# Substitutions in a nanobody against flagellar protein FlgN

The target was flagellar protein FlgN from Eubacteriales: MNQAHKALSSVYEQALAEARKLLQYAWDHYDEAACDDPERLTQILDGRDEIINTLAALDEQAALLQQGLSGNGQALPESLRALKGDVLKTLAAVKERDEAFAAVIRKSLEQLKSLTLKARDMKKLARFIGEVPQSGETIDYSR

The starting nanobody, numbered sequentially along its chain, was: QVQLVESGGGLVQPGRSLRLSCAASGYDIEFSPLAWYRQAPGKQRELVASISVFMRKNYADSVKGRFTISRDNGKNTVYLQMNSLKPEDTAVYYCNVDGNEYWGQGTQVTVSS

Backbone model:
């Protein structure tokens, strides 16, 4: 196994680990009770963003490493296809958790506005539930 | 030798849909980032849609909600589904693989009432 294939496999393994970390994060932290505390809710979304940013960097690394390999006509290992499939399956599960949490936030939005008049936290919430477009920093799970 | 062949363009009325295809040969698109660009006469080529290695999709603001990029690895083909077309979408559309020198010849999309 050459060094370039080892590097690409390592990036795919790290991407899978980060995707699983994001899924576990959603299970551990997406809590309806957090809607009673805007600071806690904002901290949850900030922690989510850190994991997504790491995954985005791994995505870029994978693209660069693949670019160096694709011109040689070499078949990529079946293990890379399996790893990619696991990443995508894991991110699909994250999307389901995100959608459920966004629904809870939307339902609580009028109560949250009543409890807090702090505009800084409302912008983060609105971005997560899809009311304000974000320039370029998150994984877009578009349909 | 790597070839990219775009197809599916044409003349359509505003509000209609088109699906562009880009078939790759000599290159495996499964693990590559893919993109669609467009160029209207007298304007610079602009990014329309891209899809990353881990299926992250990005769109120009002017096409969000109307256009969808996708891939079919079995056919080694990338697609651009274009709904609710507007005259402003009139351009030659190009696919691109690996964000580099591999470009197709382009397919003309004309949206005219």
């Amino acid at each position: 196994m050459n060094q370039a294939h080892k590097a690409l496999s390592s990036v795919y393994e790290q991407a899978l680990a980060e995707a699983r970390k994001l899924l576990q994060y959603a299970w551990d932290h997406y809590d309806e009770a957090a809607c009673d505390d805007p600071e806690r809710l904002t901290q949850i979304l900030d922690g989510r963003d850190e994991i997504i940013n790491t995954l985005a960097a791994l995505d870029e690394q994978a693209a660069l490493l693949q670019q160096g390999l694709s011109g040689n006509g070499q078949a990529l290992p079946e293990s890379l296809r399996a790893l990619k499939g696991d990443v995508l399956k894991t991110l699909a599960a994250v999307k389901e958790r995100d959608e459920a949490f966004a629904a809870v936030i939307r339902k609580s939005l009028e109560q949250l506005k009543s409890l807090t008049l702090k505009a800084r936290d409302m912008k983060k919430l609105a971005r997560f539930i899809g009311e304000v477009p974000q320039s370029g920093e998150t994984i877009d799970y578009s349909r | 030798q790597v070839q990219l062949v775009e197809s599916g363009g044409g003349l359509v009325q505003p509000g209609r849909s088109l699906r562009l295809s880009c078939a790759a040969s000599g290159y495996d698109i499964e693990f590559s980032p893919l993109a669609w660009y467009r160029q209207a006469p007298g304007k610079q080529r602009e990014l329309v849609a891209s899809i990353s290695v881990f299926m992250r999709k990005n769109y120009a603001d002017s096409v969000k909600g109307r256009f969808t990029i996708s891939r079919d690895n079995g056919k080694n083909t990338v697609y651009l589904q274009m709904n609710s077309l507007k005259p402003e979408d009139t351009a030659v559309y190009y696919c691109n693989v690996d964000g580099n020198e591999y470009w197709g010849q382009g397919t003309q999309v004309t949206v005219s009432s």

All structures and outcomes here came from computational predictions of the interface, and none was measured.

## Mutant 1: E30T, P33L, V53T, F54L

Here's my read on E30T, P33L, V53T and F54L: a predicted loss in affinity against the starting design, the first incumbent. CDR1 gave up a charge and a rigid proline, while CDR2 gained a hydroxyl and lost an aromatic ring. Neither design could be placed reliably on FlgN, so contacts could not explain the loss.

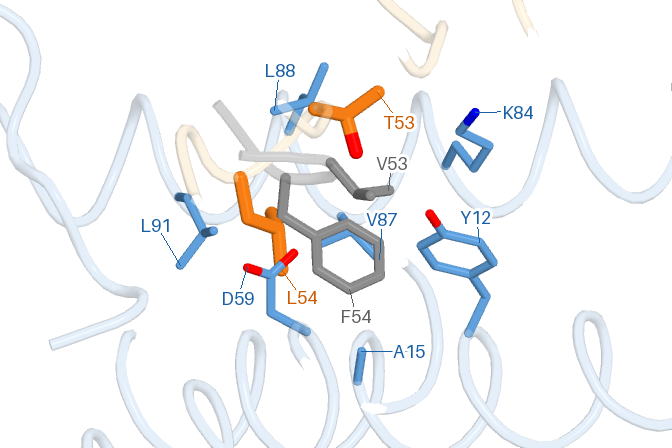
F54L and V53T with target residues including Tyr12, Asp59 and Leu91, showing old side chains in gray, new ones in orange and the target's in blue. Dashes in these pictures mark polar contacts in a single prediction; the text counts only contacts that most of the models share.

## Mutant 2: F54R

As for F54R, the nanobody was predicted to bind worse than the incumbent. Its placement remained uncertain, though the result hinted that this CDR2 position preferred a hydrophobic ring to a flexible, charged chain.

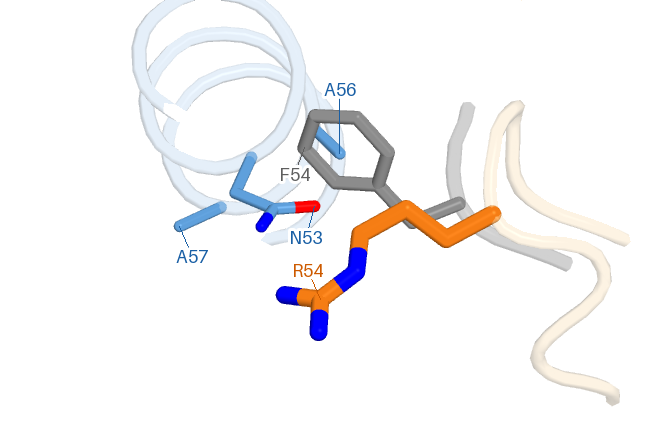
F54R with target Asn53, Ala56 and Ala57, the old binder laid onto the new pose.

## Mutant 3: F54V

Next came F54V, which gave a looser predicted binder than the incumbent. Valine kept the position hydrophobic but made it smaller, so size or shape may have mattered too. There was no dependable pose to check this against.

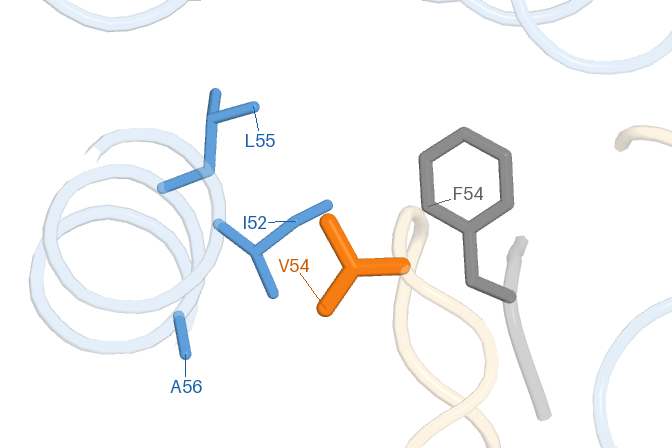
F54V with target Ile52, Leu55 and Ala56, the old binder laid onto the new pose.

## Mutant 4: F31Y, S52Y, F54D, K57R

Consider F31Y, S52Y, F54D and K57R, which together worsened predicted binding. They added a hydroxyl in CDR1 and, in CDR2, enlarged a serine, replaced a ring with an acid and exchanged one positive residue for another. With the pose unresolved, no single substitution could be blamed.

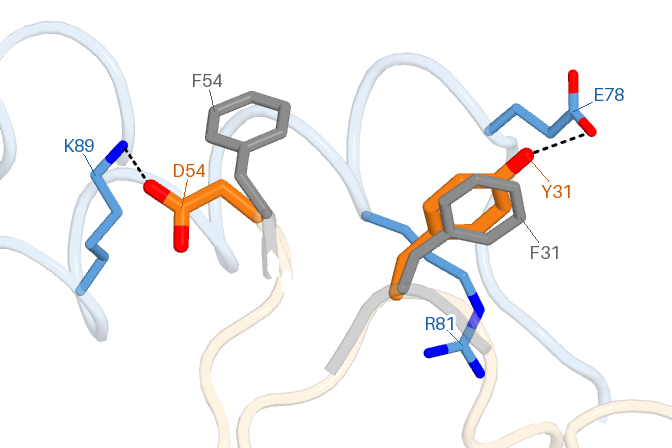
F31Y and F54D with target Glu78, Arg81 and Lys89, the old binder laid onto the new pose.

## Mutant 5: Y27F, S52D, R56K, N100R

My read on Y27F, S52D, R56K and N100R was a drop in computed affinity. CDR1 lost a hydroxyl, CDR2 gained an acid and swapped a basic residue, and CDR3 gained a positive charge. The complex was again too uncertain to supply a reason.

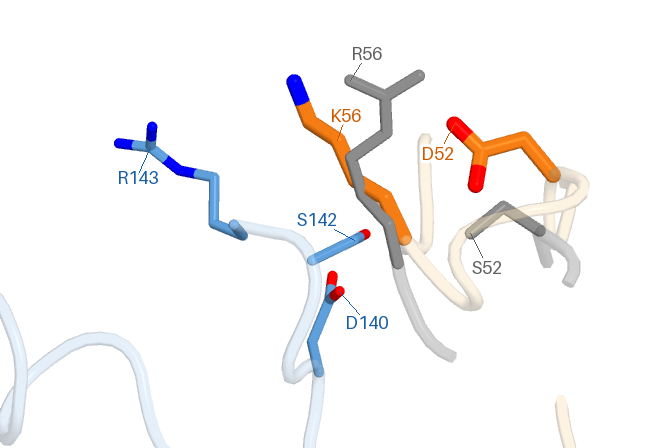
R56K and S52D with target Asp140, Ser142 and Arg143, the old binder laid onto the new pose.

## Mutant 6: F54Y

As for F54Y, the nanobody ended up with weaker modelled binding than the incumbent. Tyrosine kept the ring and added only a hydroxyl, suggesting that a polar tip was unwelcome, although no trustworthy pose showed why.

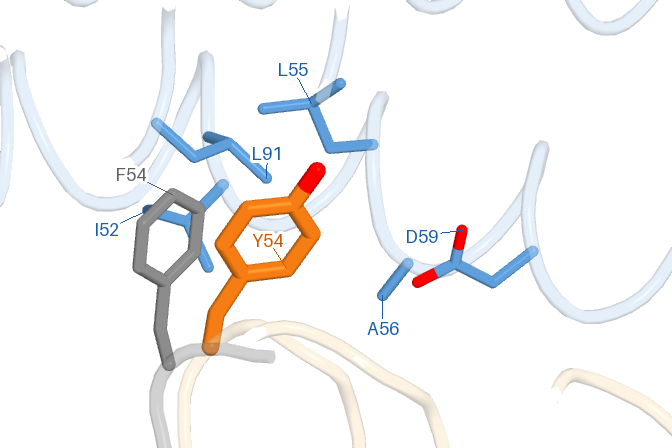
F54Y with target residues including Leu55, Asp59 and Leu91, the old binder laid onto the new pose.

## Mutant 7: Y27R, S32T, F54P, D98E

Here Y27R, S32T, F54P and D98E were evaluated, and the result was a looser predicted binder. Removing two aromatic rings and constraining CDR2 with proline were plausible costs, but the contacts remained unknown. The starting design was still the incumbent.

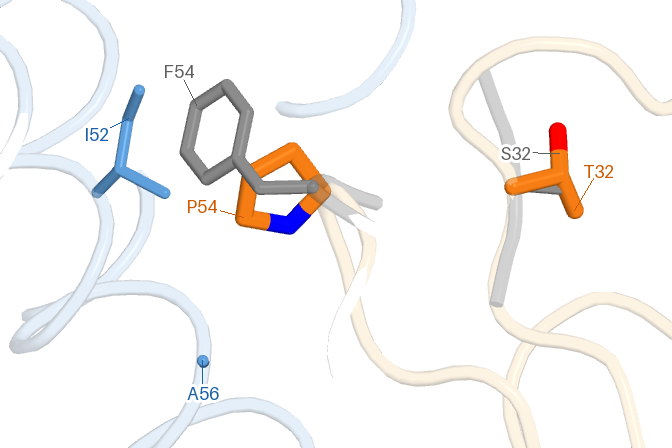
F54P and S32T with target Ile52 and Ala56, the old binder laid onto the new pose.

## Mutant 8: G99R

Consider G99R, which greatly improved predicted binding and was carried forward in a new incumbent. The nanobody now had a well-defined position on FlgN. In CDR3, Arg99 formed a salt bridge with target Glu60 and a backbone hydrogen bond with target Gln67.

Glycine had offered no side chain, whereas arginine had the length and charge to reach an acid on the target helix. This substitution came alone, so it earned the credit, and the salt bridge was a likely reason.

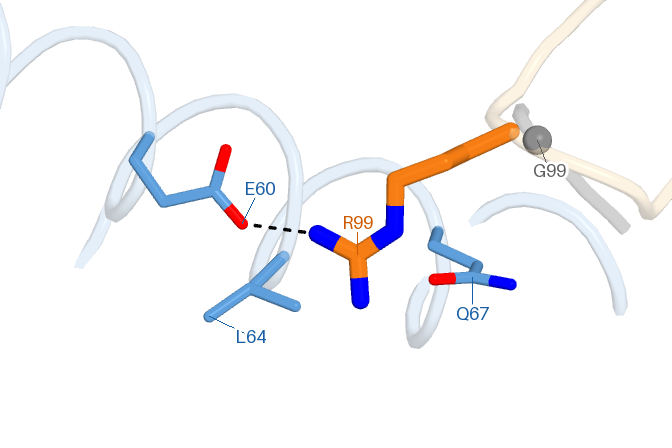
G99R with target Glu60, Leu64 and Gln67.

## Mutant 9: E30V, F31R, R56Q, K57G

Here's my read on E30V, F31R, R56Q and K57G: a large predicted loss in affinity, along with the loss of a reliable pose. In the incumbent, binder Glu30 had formed a salt bridge with target Arg81, and binder Phe31 had nestled against target Tyr12, Leu76, Leu80, Arg81 and Lys84. Binder Arg56 had rested on target Tyr141 and Ser142, while Lys57 only grazed that end of FlgN.

Removing an acid and adding arginine beside two positive target residues probably made CDR1 a poor match, though the CDR2 substitutions could also have contributed.

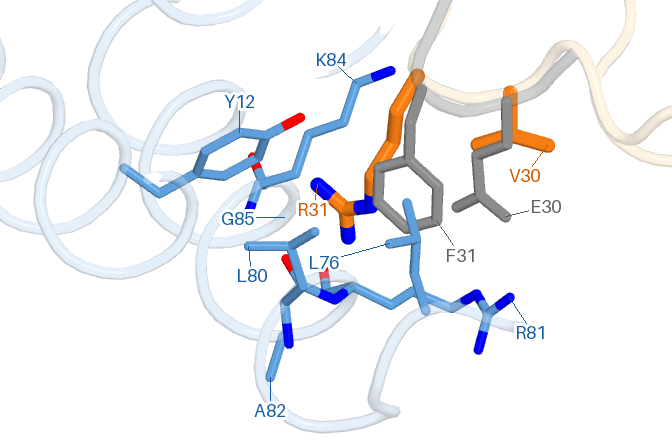
F31R and E30V with target residues including Tyr12, Leu76, Arg81 and Lys84, the mutant laid onto the earlier design's pose.

## Mutant 10: K57T

As for K57T, the nanobody was predicted to bind worse. Binder Lys57 had only brushed target Asp140 and Ser142, and threonine made no lasting contact, but the pose shifted. Binder Tyr27 lost its hydrogen bond to target Gln66, and binder Val53 came away from target Tyr12 and Ala62. New contacts, from binder Phe31 to target Gln66 and binder Glu101 to target Gln67, apparently did not compensate.

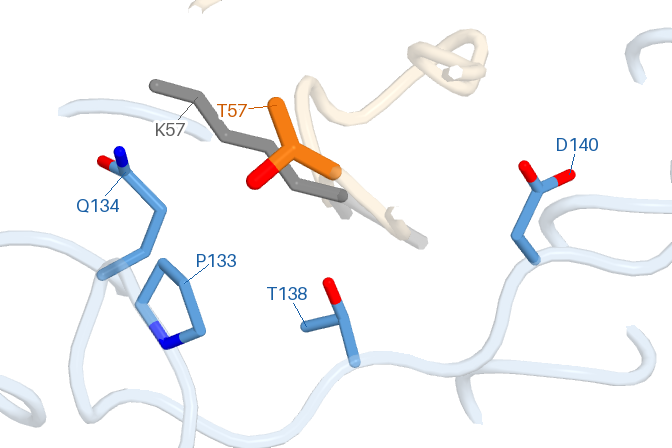
K57T with target Pro133, Gln134, Thr138 and Asp140.

## Mutant 11: Y27M, D28E, P33V, D98Y

The next mutant combined Y27M, D28E, P33V and D98Y, and it was a far looser predicted binder than the incumbent. Binder Tyr27 had hydrogen-bonded to target Gln66 and leaned on Ser70, whereas methionine held neither contact. Binder positions 28 and 33 kept their partners, and position 98 moved from target Ser70 to Leu64 and Gln67.

Elsewhere, binder Phe31 and Val53 both lost contact with target Tyr12. The cost may therefore have been spread across CDR1 and CDR2.

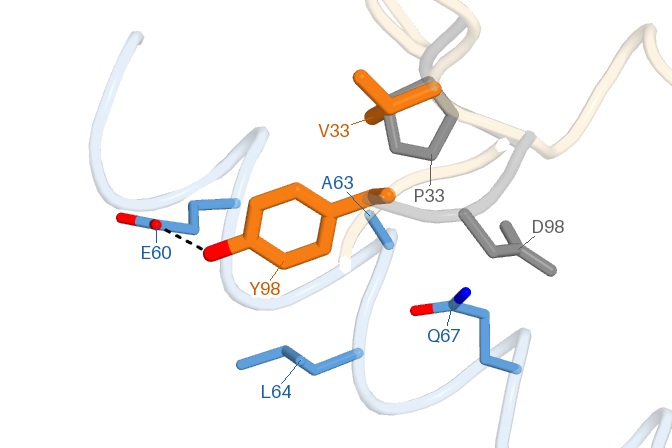
D98Y and P33V with target Glu60, Ala63, Leu64 and Gln67, the old binder laid onto the new pose.

## Mutant 12: Y27S, S32Q, V53K, R99Y

Consider Y27S, S32Q, V53K and R99Y, which sharply worsened modelled binding and produced a different pose. Binder Tyr99 lay against target Ala63 and Gln66 but could not keep the salt bridge to Glu60. Binder Ser27 lost tyrosine's contacts, and Gln32 merely skimmed target Leu88.

Binder Lys53 gained a salt bridge with target Asp59 and contact with Leu91, but gave up valine's packing against target Tyr12, Ala62 and Ala63. One new charge pair seemingly could not repay those losses.

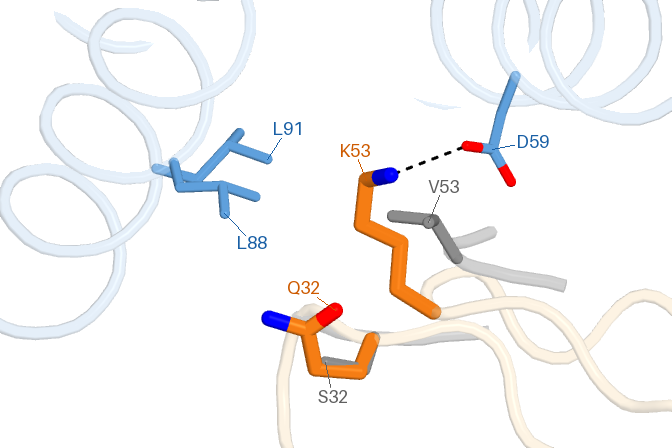
V53K and S32Q with target Asp59, Leu88 and Leu91, the old binder laid onto the new pose.

## Mutant 13: V53L, R56F, K57T, D98N

My read on V53L, R56F, K57T and D98N was a gain in predicted affinity, and all four entered the incumbent. Where binder Arg56 had touched target Tyr141 and Ser142, Phe56 covered Ile52, Leu55 and Ala56, a hydrophobic helical surface suited to a nonpolar ring. Binder Leu53 retained target Ala62, Ala63 and a backbone hydrogen bond to Asp59, while losing Tyr12 and Lys84. Binder position 98 exchanged target Ser70 for packing and a backbone hydrogen bond with Gln67.

Target Gln66 also switched hydrogen-bond partners from binder Tyr27 to Phe31, and binder Met55 left target Leu88. The new hydrophobic contact was an attractive explanation, but no mutant isolated it. K57T had hurt on its own, so it may simply have been carried along.

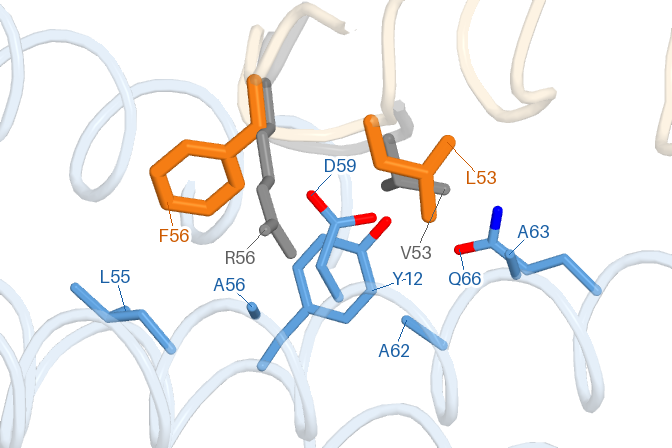
V53L and R56F with target residues including Leu55, Ala56, Asp59, Ala62 and Ala63.

## Mutant 14: E30G, F31M, N98S, E101D

As for E30G, F31M, N98S and E101D, the nanobody ended up with better predicted binding and became the incumbent. Binder Gly30 lost the salt bridge to target Arg81 but kept a backbone hydrogen bond with Lys84. Binder Met31 retained target Gln66 and Leu76, a smaller footprint than phenylalanine's. In CDR3, Ser98 and Asp101 let go of target Gln67 and Ser70, respectively.

The pose shifted, bringing binder Phe54 against target Leu55 and moving binder Phe56 off target Ala56. A more flexible CDR1 may have let CDR2 settle better, but the contact changes, mostly losses, did not clearly explain the gain.

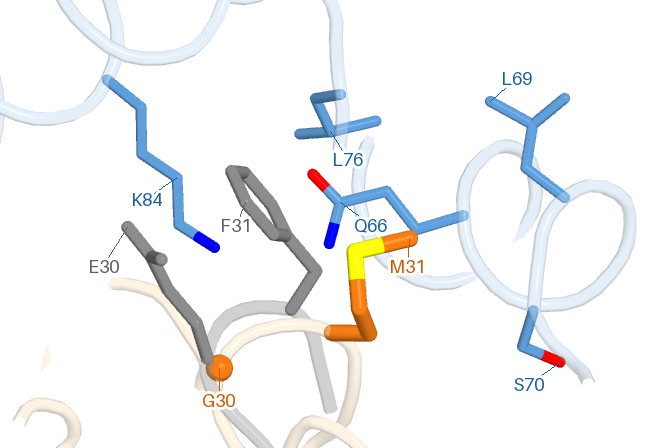
F31M and E30G with target residues including Gln66, Leu76 and Lys84, the old binder laid onto the new pose.

## Mutant 15: P33L, L53D, F56T, R99S

With P33L, L53D, F56T and R99S under evaluation, the result was a much looser predicted binder in a different pose. Binder Asp53 replaced leucine's contacts on two target alanines with a salt bridge to target Lys84, but also sat close to the like charge of target Asp59. Binder Thr56 left target Ile52 and Leu55 for hydrogen bonds with Asp59 and Glu60.

Binder Ser99 lost the salt bridge to target Glu60 and moved to Leu76, while binder Leu33 kept target Ala63 and added Gln66. Repulsion, lost hydrophobic packing and the missing arginine could all have contributed.

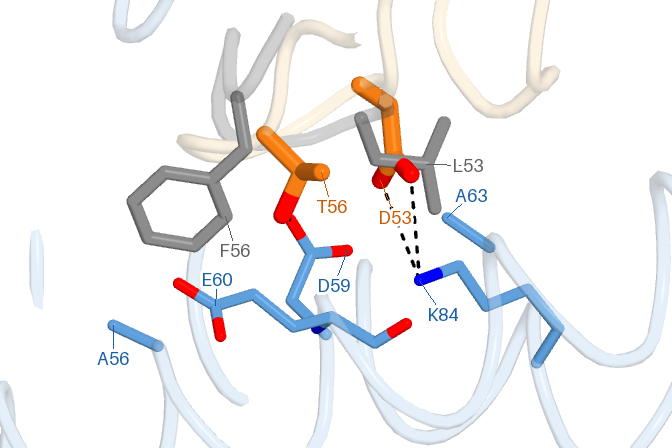
F56T and L53D with target residues including Asp59, Glu60 and Lys84, the old binder laid onto the new pose.

## Mutant 16: Y27F, F54D, F56V, R99M

Consider Y27F, F54D, F56V and R99M, which severely weakened predicted binding and left no dependable pose. Binder Phe54 had occupied a largely hydrophobic site formed by target Tyr12, Ala15, Leu55, Leu58, Asp59, Val87 and Leu91. Burying an aspartate there, beside another acid, would probably have been costly.

The other substitutions shrank the side chain on target Ile52 and Leu55, removed the charge paired with target Glu60, and took the hydroxyl off the ring beside target Ser70. Their shares could not be separated.

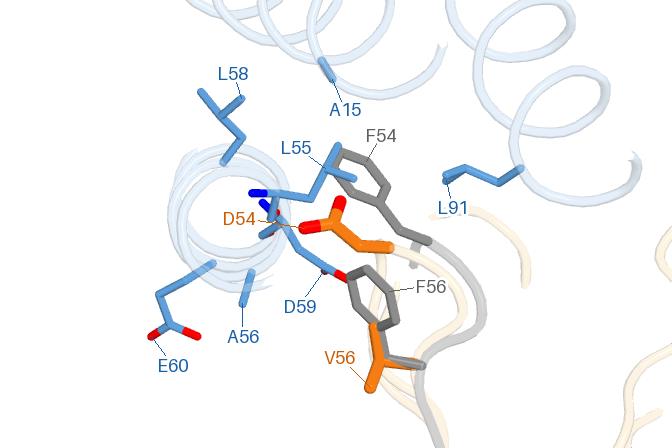
F54D and F56V with target residues including Leu55, Leu58, Asp59 and Leu91, the mutant laid onto the earlier design's pose.

## Mutant 17: F54Y

Here's my read on F54Y in this newer background: a large loss in predicted affinity. A single added hydroxyl left the nanobody without a convincing placement. The hydrophobic site around binder Phe54 probably lacked either room or a suitable hydrogen-bond partner for it, consistent with the same substitution's effect on the starting design.

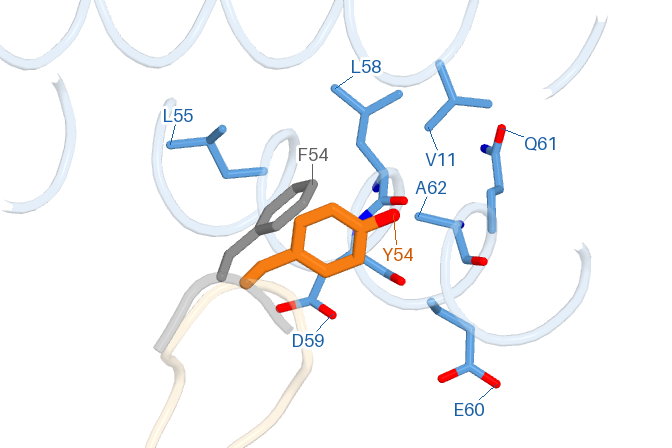
F54Y with target residues including Leu55, Leu58 and Asp59, the mutant laid onto the earlier design's pose.

## What the predictions favored

The best design was mutant 14, predicted to bind far better than the start. It carried E30G, F31M, V53L, R56F, K57T, D98S, G99R and E101D.

Its sequence was: QVQLVESGGGLVQPGRSLRLSCAASGYDIGMSPLAWYRQAPGKQRELVASISLFMFTNYADSVKGRFTISRDNGKNTVYLQMNSLKPEDTAVYYCNVSRNDYWGQGTQVTVSS

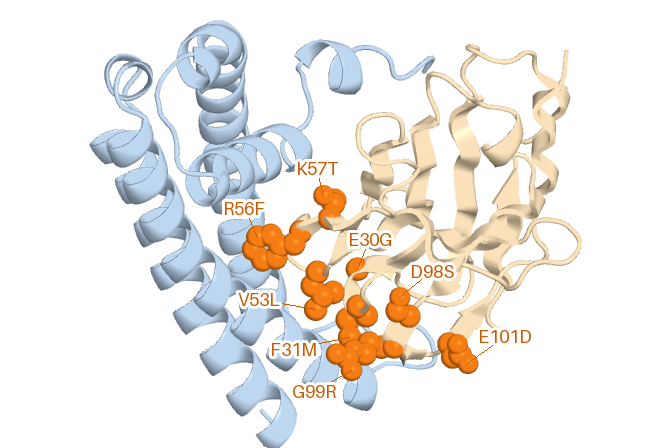
The final complex, with FlgN in pale blue, the nanobody in pale orange and side chains that differ from the start as orange spheres.

The predictions favored a binder lying along the target's helical stretch from Ile52 to Gln67. The best-supported choices were phenylalanine at binder position 54, filling the hydrophobic site among the helices, and arginine at 99, pairing with target Glu60.

Nonpolar side chains surrounded these anchors, although their support came only from combined substitutions. Binder Leu53 and Pro33 shared target Ala63, Phe56 covered target Ile52 and Leu55, and Met31 met target Gln66 and Leu76. The binder's small polar Ser52 and Asn100 added hydrogen bonds to target Asp59 and Ser70, respectively.

The predictions argued against every replacement tried for binder Phe54, even tyrosine. They also disfavored combinations that removed Arg99 or put a charge at binder position 31 or 53, including those that gained a new salt bridge in return.